Nanobody design against the Actinomadura proteasome lid subunit RPN8/RPN11

Target sequence: MLTIERAIVDKIIAHARADHPDEACGIVAGPEGSDRPARFIPMTNAERSPTYHSFDNDEWFRVANEMFDNDEEMIVHYHSHTSTEAYPSRTDLDYLRSSLADPRVHRVIVSTQAPDEVEFRSYLLVDGEPVEEEVQIVESYG

Starting nanobody, numbered sequentially like the target: EVQLVESGGGLVQAGGSLRLSCVASGIYFRFIEAAWYRQPPGNERDWVATISFRWTDYADSVKGRFTVSRDNAKNTLYLQMNSLEPEDTATYYCWDGFRKIWGQGTLVTVSS

Here is the predicted structure of the unmutated complex.
Amino acid sequence: MLTIERAIVDKIIAHARADHPDEACGIVAGPEGSDRPARFIPMTNAERSPTYHSFDNDEWFRVANEMFDNDEEMIVHYHSHTSTEAYPSRTDLDYLRSSLADPRVHRVIVSTQAPDEVEFRSYLLVDGEPVEEEVQIVESYG
Amino acid sequence: EVQLVESGGGLVQAGGSLRLSCVASGIYFRFIEAAWYRQPPGNERDWVATISFRWTDYADSVKGRFTVSRDNAKNTLYLQMNSLEPEDTATYYCWDGFRKIWGQGTLVTVSS
Repeated sequence: MLTIERAIVDKIIAHARADHPDEACGIVAGPEGSDRPARFIPMTNAERSPTYHSFDNDEWFRVANEMFDNDEEMIVHYHSHTSTEAYPSRTDLDYLRSSLADPRVHRVIVSTQAPDEVEFRSYLLVDGEPVEEEVQIVESYG
Repeated sequence: EVQLVESGGGLVQAGGSLRLSCVASGIYFRFIEAAWYRQPPGNERDWVATISFRWTDYADSVKGRFTVSRDNAKNTLYLQMNSLEPEDTATYYCWDGFRKIWGQGTLVTVSS
């Protein structure tokens, strides 16, 4: 189950809408071991494939160093689909099955294909396969 | 230009241990997301271990015997290999996930 503050969900959706029809991507970082998305970090999608995301390498290196120095980890990875549903693409699946994907990271996909009904879904790796999980939106973590 | 150089390979008897090192050149280099792979003679390159921030994972064939670690003060990635078996014979490569670069490889030969 992904527990996430409404303010952060709103920022993810706003980024996806703003970049439409281009795909958006980014991270929500949080304290190591917390499983609590705390710091919204929109990223540049440098990948040519719209369904397999690679952050701009220099930007990701800078952000990763900041996270490492602050005892943070990636809690959420997000990206958007602009012409398909909020469901892992084949390219998404190839990465998730690659042995490089941390199974503790919540994989959020947002679909902006229906402008009136933005989909927001989350997935976890279970035995190497992405499985949709429940999303619990809260006003604060307490 | 950034280069990765592996060392510590060699001939070892089964049951023995080796520690591989991968040293990165460059003033601002840091291993944060990195991996070890190996290529047995005549075969494809296989994943061995990953380190990403504080998360690590291992191929089933090496789990419990191999440990990946880093020392960023030395720009060095390590693979500690214990209880080596002849099936561990391969050229071992380090890989850096940020620059997406490979090292040149170091040969490990495990004799029975």

All structures and outcomes here were computational predictions, and none was measured in an assay.

1. The F98L, R99L mutant was predicted to bind the target better than the starting design. In CDR3, Leu98 covered the same helical target residues as Phe98 (Trp60, Phe61 and Ala64), though without the backbone hydrogen bond to Asn57. Arg99 had only grazed the target's Phe61, whereas Leu99 rested against it. A nonpolar side chain plausibly suited that ring, but neither edit was tested alone. This mutant became the template.

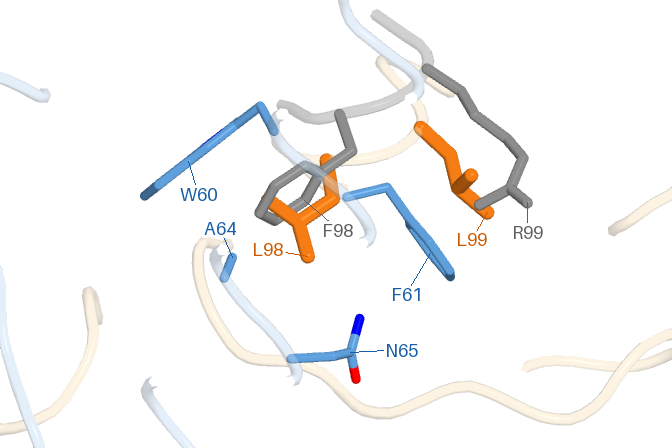
F98L and R99L near target Trp60, Phe61, Ala64 and Asn65, with old side chains gray, new ones orange and target residues blue. These views use one predicted model apiece and draw its polar contacts as dashes; the description keeps to bonds found in a majority of the models.

2. The thing to know about E33F with K100N is that it strengthened the predicted interaction. In CDR1, Glu33 had skimmed the target's Trp60, while Phe33 lay against the target's Leu100. In CDR3, Asn100 gave up the hydrogen bond from Lys100 to the target's Asn57. The new hydrophobic contact may have outweighed that loss. Both edits entered the template.

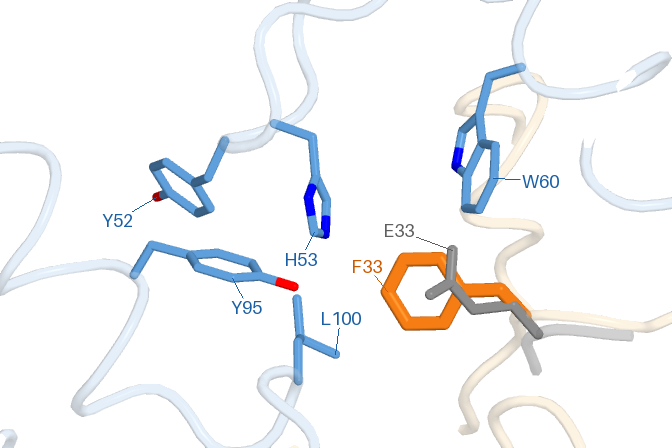
E33F with target Trp60, Tyr95 and Leu100.

3. The predicted effect of R30P with R54S on affinity was strongly detrimental. Arg30 in CDR1 had hydrogen-bonded to the target's Asn65, leaned on Phe68 and formed a salt bridge with Asp69. Arg54 in CDR2 had paired with the target's Glu32. The mutant could not be placed reliably on the target, perhaps because these charge pairs were gone or because proline distorted CDR1. The template stayed unchanged.

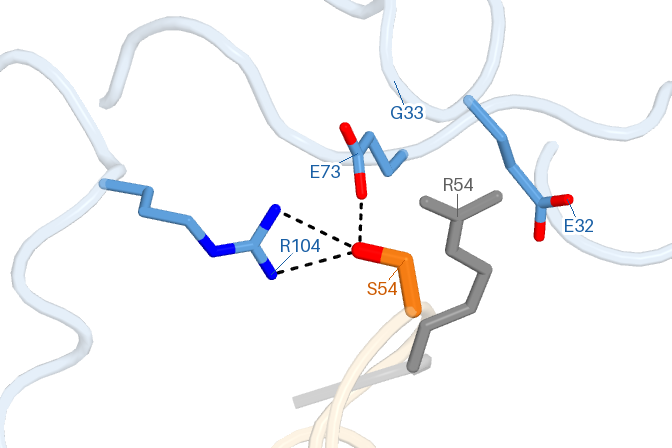
R54S with target Glu32, Glu73 and Arg104.

4. I32L yielded a binder expected to grip the target more firmly than the template did. Both isomers, in CDR1, contacted the target's Ala64, Asn65 and Phe68. Elsewhere, binder Leu98 regained its backbone hydrogen bond to Asn57, while binder Arg30 and Phe53 lost some contacts. These shifts did not clearly explain the gain, though leucine, branching farther from the backbone, may have fitted the helix better. The edit joined the template.

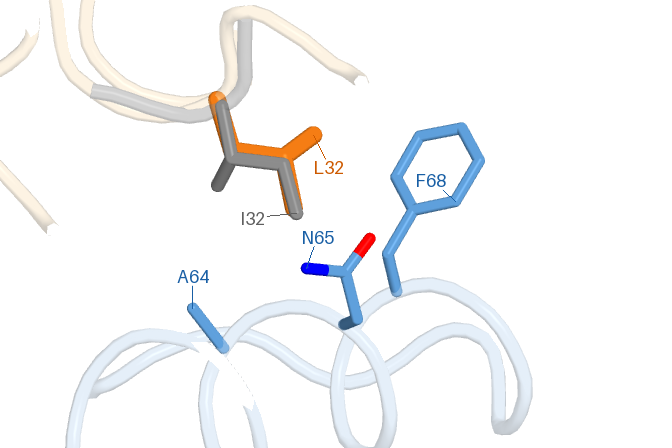
I32L with target Ala64, Asn65 and Phe68.

5. The F33L, L99K mutant was predicted to bind much worse. Binder residue 33 left the target's Leu100 for Tyr52. Lys99 kept contact with the target's Phe61 and added a salt bridge to Asp58, but binder Leu98 lost its hydrogen bond to Asn57. The new charge pair evidently did not compensate, and both edits were dropped.

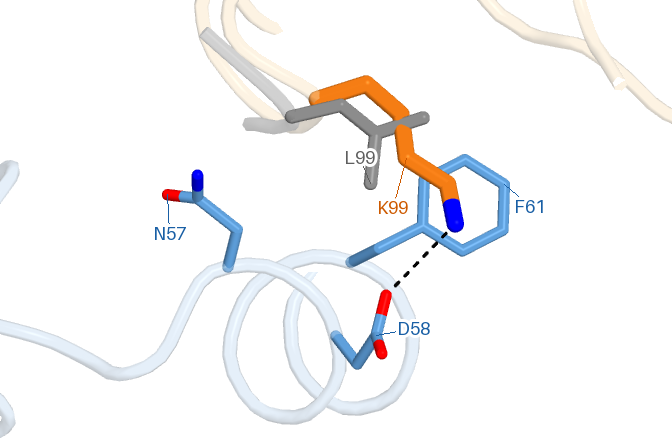
L99K with target Asn57, Asp58 and Phe61.

6. Together, A35S and T50R greatly weakened the modelled interaction. Ala35 in CDR1 had brushed the target's Leu100, while Ser35 made no lasting contact. In CDR2, Arg50 retained the hydrogen bond from Thr50 to the target's Ser99 backbone but lay against Pro103 instead of Leu100. Binder Phe33 and Trp55 also lost Leu100, although Tyr37 reached it. The long arginine may have disturbed the fit around this target loop. Neither edit was kept.

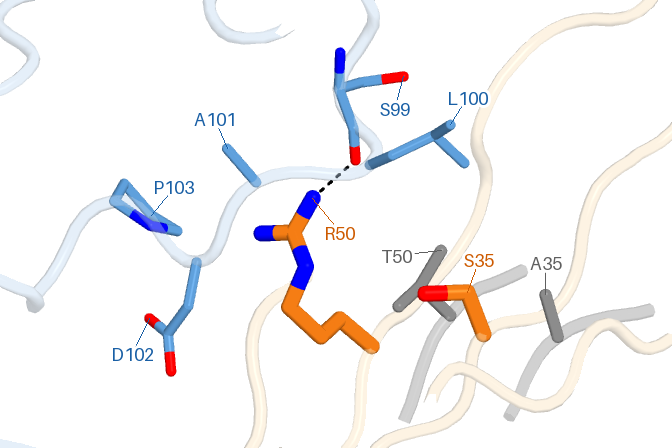
T50R and A35S with the target loop from Ser99 to Pro103.

7. For F53Y with L98A, the expected effect on affinity was severely detrimental. Phe53 in CDR2 had nestled against the target's Ala64, Met67 and Phe68, whereas Tyr53 made only glancing contacts. Ala98 still reached the target's Phe61 but lost Trp60, Ala64 and the hydrogen bond to Asn57. An added hydroxyl and a shortened side chain both plausibly loosened this hydrophobic interface. The template stood.

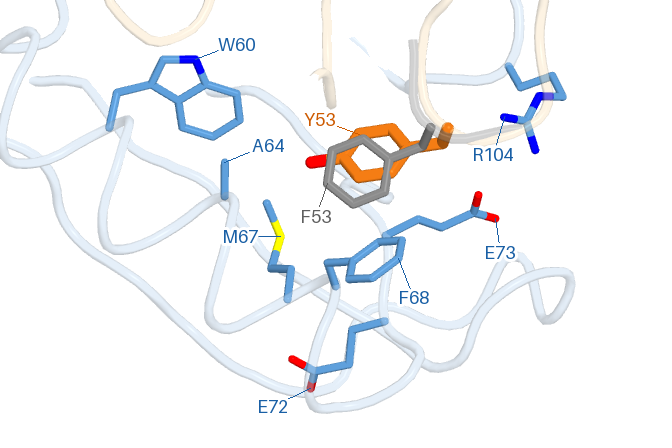
F53Y with target Trp60, Ala64, Met67 and Phe68.

8. A35G with L99F gave a binder predicted to hold the target less firmly. Gly35 lost alanine's light contact with the target's Leu100, while Phe99 stayed on Phe61 and extended to Asn57. Binder Phe33 gained contacts on the target loop, but Thr50 lost both Ser99 and Leu100, and Phe29 lost Phe61. These indirect losses may have outweighed the gains, and the mutant was set aside.

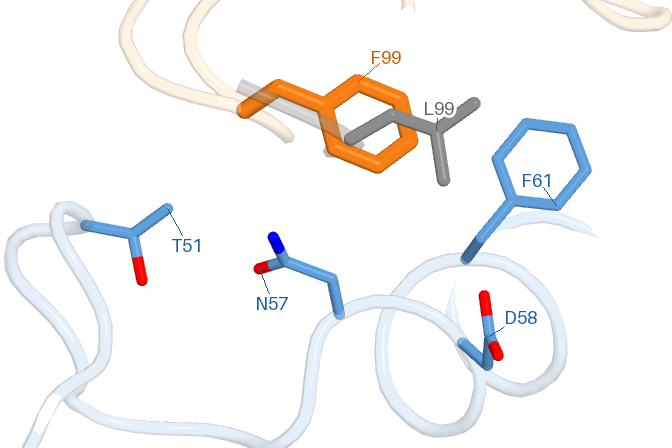
L99F with target Asn57, Asp58 and Phe61.

9. The L32Q mutant was predicted to bind far worse, and no dependable bound structure emerged. Leu32 had sat against the target's Ala64, Asn65 and Phe68. Glutamine is similar in size but ends in a polar amide, which was probably costly to bury there. The template kept leucine.

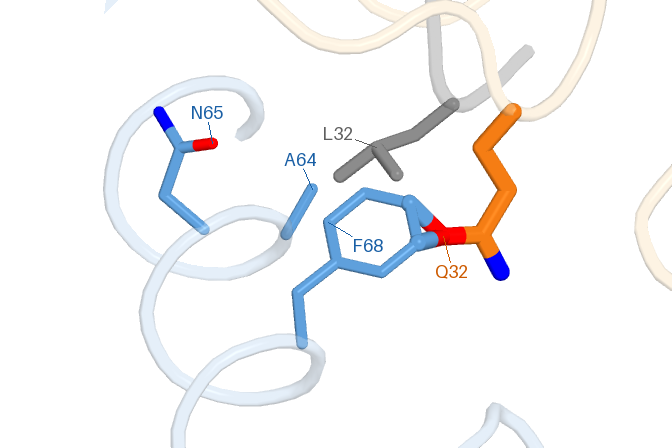
L32Q with target Ala64, Asn65 and Phe68.

10. The thing to know about L32I with L99Q is that it weakened the predicted interaction. Ile32 met the same target residues as leucine, and Gln99 remained on the target's Phe61. However, binder Leu98 lost its bond to Asn57 and Phe29 lost Phe61, while framework Arg70 and Asn72 reached the target's Phe68. The decline agreed with mutant 4's preference for Leu32, leaving glutamine's share uncertain. Neither edit was retained.

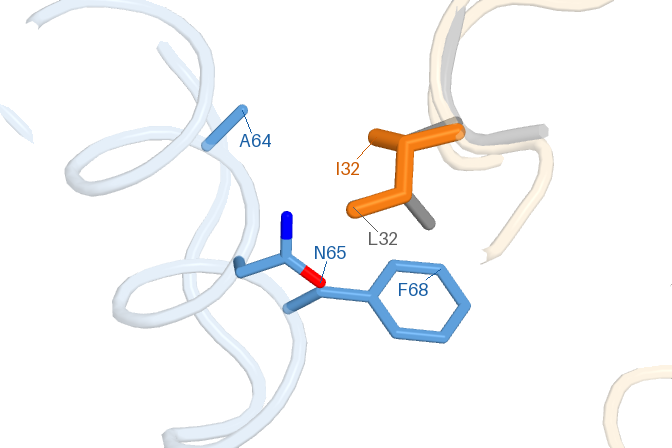
L32I with target Ala64, Asn65 and Phe68.

11. The computed effect of L32S with A35I on affinity was highly detrimental, and the binder's placement became uncertain. Serine removed the hydrophobic bulk that had faced the target's Ala64 and Phe68, echoing the polar edit in mutant 9. Isoleucine may also have crowded the space near the target's Leu100. The template was unchanged.

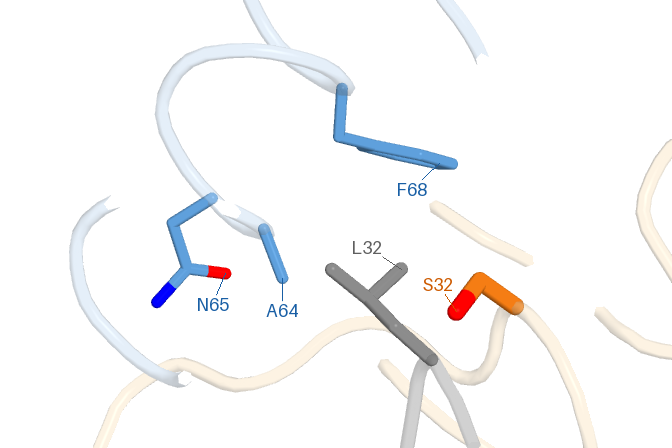
L32S with target Ala64, Asn65 and Phe68.

12. L98F with L99Y yielded a binder expected to grip about as firmly as the template. Phe98 reproduced leucine's contacts. Tyr99 kept the target's Phe61, reached Asn57 and hydrogen-bonded to Asp58. This CDR3 pair therefore seemed to tolerate aromatic side chains, but the extra contacts brought no clear gain, so the leucines stayed.

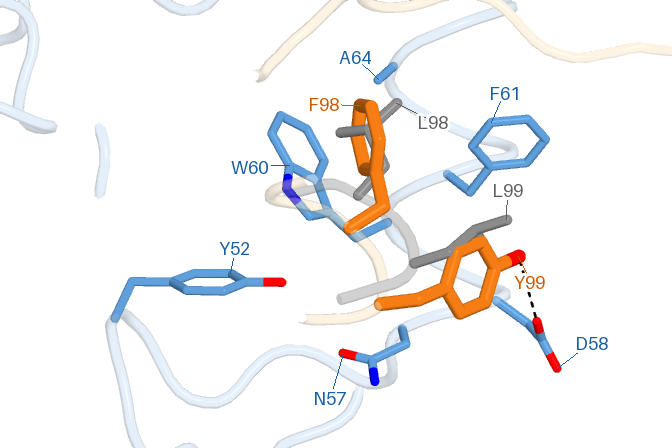
L98F and L99Y with target Asn57, Asp58, Trp60, Phe61 and Ala64.

13. The T50I, R54Y mutant was predicted to bind much worse. Ile50 still met the target's Leu100 but, lacking a hydroxyl, made no hydrogen bond to Ser99. Tyr54 lay against the target's Glu32, Phe68 and Glu73 but could not replace arginine's salt bridges to the glutamates. Binder Phe33 also lost Leu100. Nonpolar contact appeared a poor substitute for these polar links, and both edits were discarded.

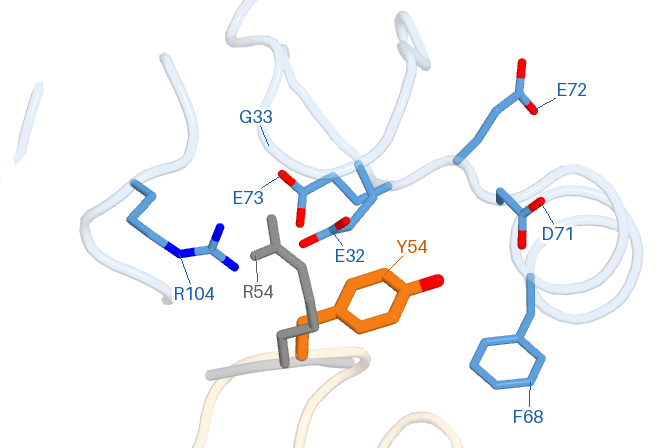
R54Y with target Glu32, Phe68 and Glu73.

14. R54K left the modelled interaction about where it was. Lys54 preserved the salt bridge to the target's Glu32, lost the one to Glu73 and escaped arginine's closeness to the like-charged target Arg104. Those changes may have cancelled, or the Glu32 pairing may have been what mattered. The template retained arginine.

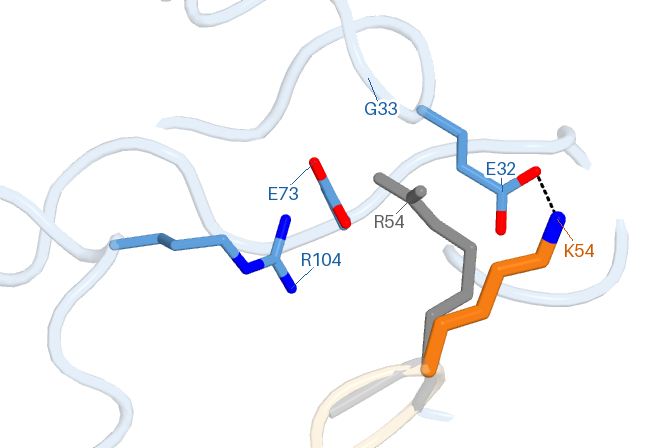
R54K with target Glu32, Glu73 and Arg104.

15. For F53I, the predicted effect on affinity was strongly detrimental. Ile53 kept the target's Phe68 but lost Ala64 and Met67. Binder Thr50 also lost contact with Leu100, and Arg54 lost its salt bridge to Glu32. Hydrophobicity alone seemed insufficient here, and the flat phenyl ring may have helped seat the rest of CDR2. The edit was not kept.

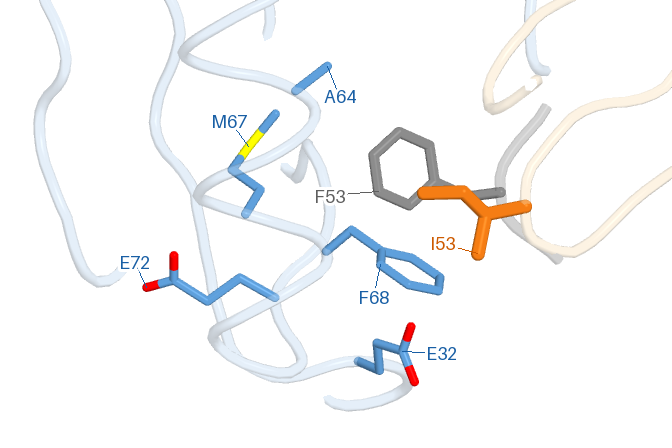
F53I with target Ala64, Met67 and Phe68.

The best design overall was mutant 4, carrying I32L, E33F, F98L, R99L and K100N. It had a confidently modelled interface and was predicted to bind far better than the starting nanobody.

Final sequence: EVQLVESGGGLVQAGGSLRLSCVASGIYFRFLFAAWYRQPPGNERDWVATISFRWTDYADSVKGRFTVSRDNAKNTLYLQMNSLEPEDTATYYCWDGLLNIWGQGTLVTVSS

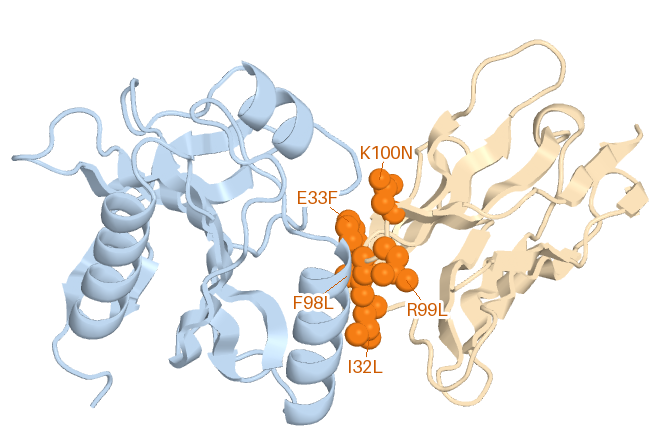
The final complex, with the target pale blue, the binder pale orange and side chains that differ from the start as orange spheres.

The predictions favored well-fitted hydrophobic side chains over the target's helical surface from Trp60 to Phe68. The clearest preferences, from single edits, were binder Leu32 over isoleucine or glutamine, and Phe53 over isoleucine. Binder positions 98 and 99 did about equally well with paired leucines or with phenylalanine and tyrosine. At the target's Ser99 to Pro103 loop, the favored design surrounded Leu100 with binder Phe33, Thr50, Trp55 and Trp95, with Thr50 also hydrogen-bonding to the Ser99 backbone. Positive charges faced the target's acids: binder Arg30 at Asp69, and arginine or lysine at 54 beside Glu32.

The predictions argued against polar side chains at binder position 32 and against replacing Phe53. Less certainly, since the edits came in pairs, they disfavored shrinking 33 or 98, altering Ala35 or Thr50, placing lysine or glutamine at 99, and removing the charges at 30 and 54.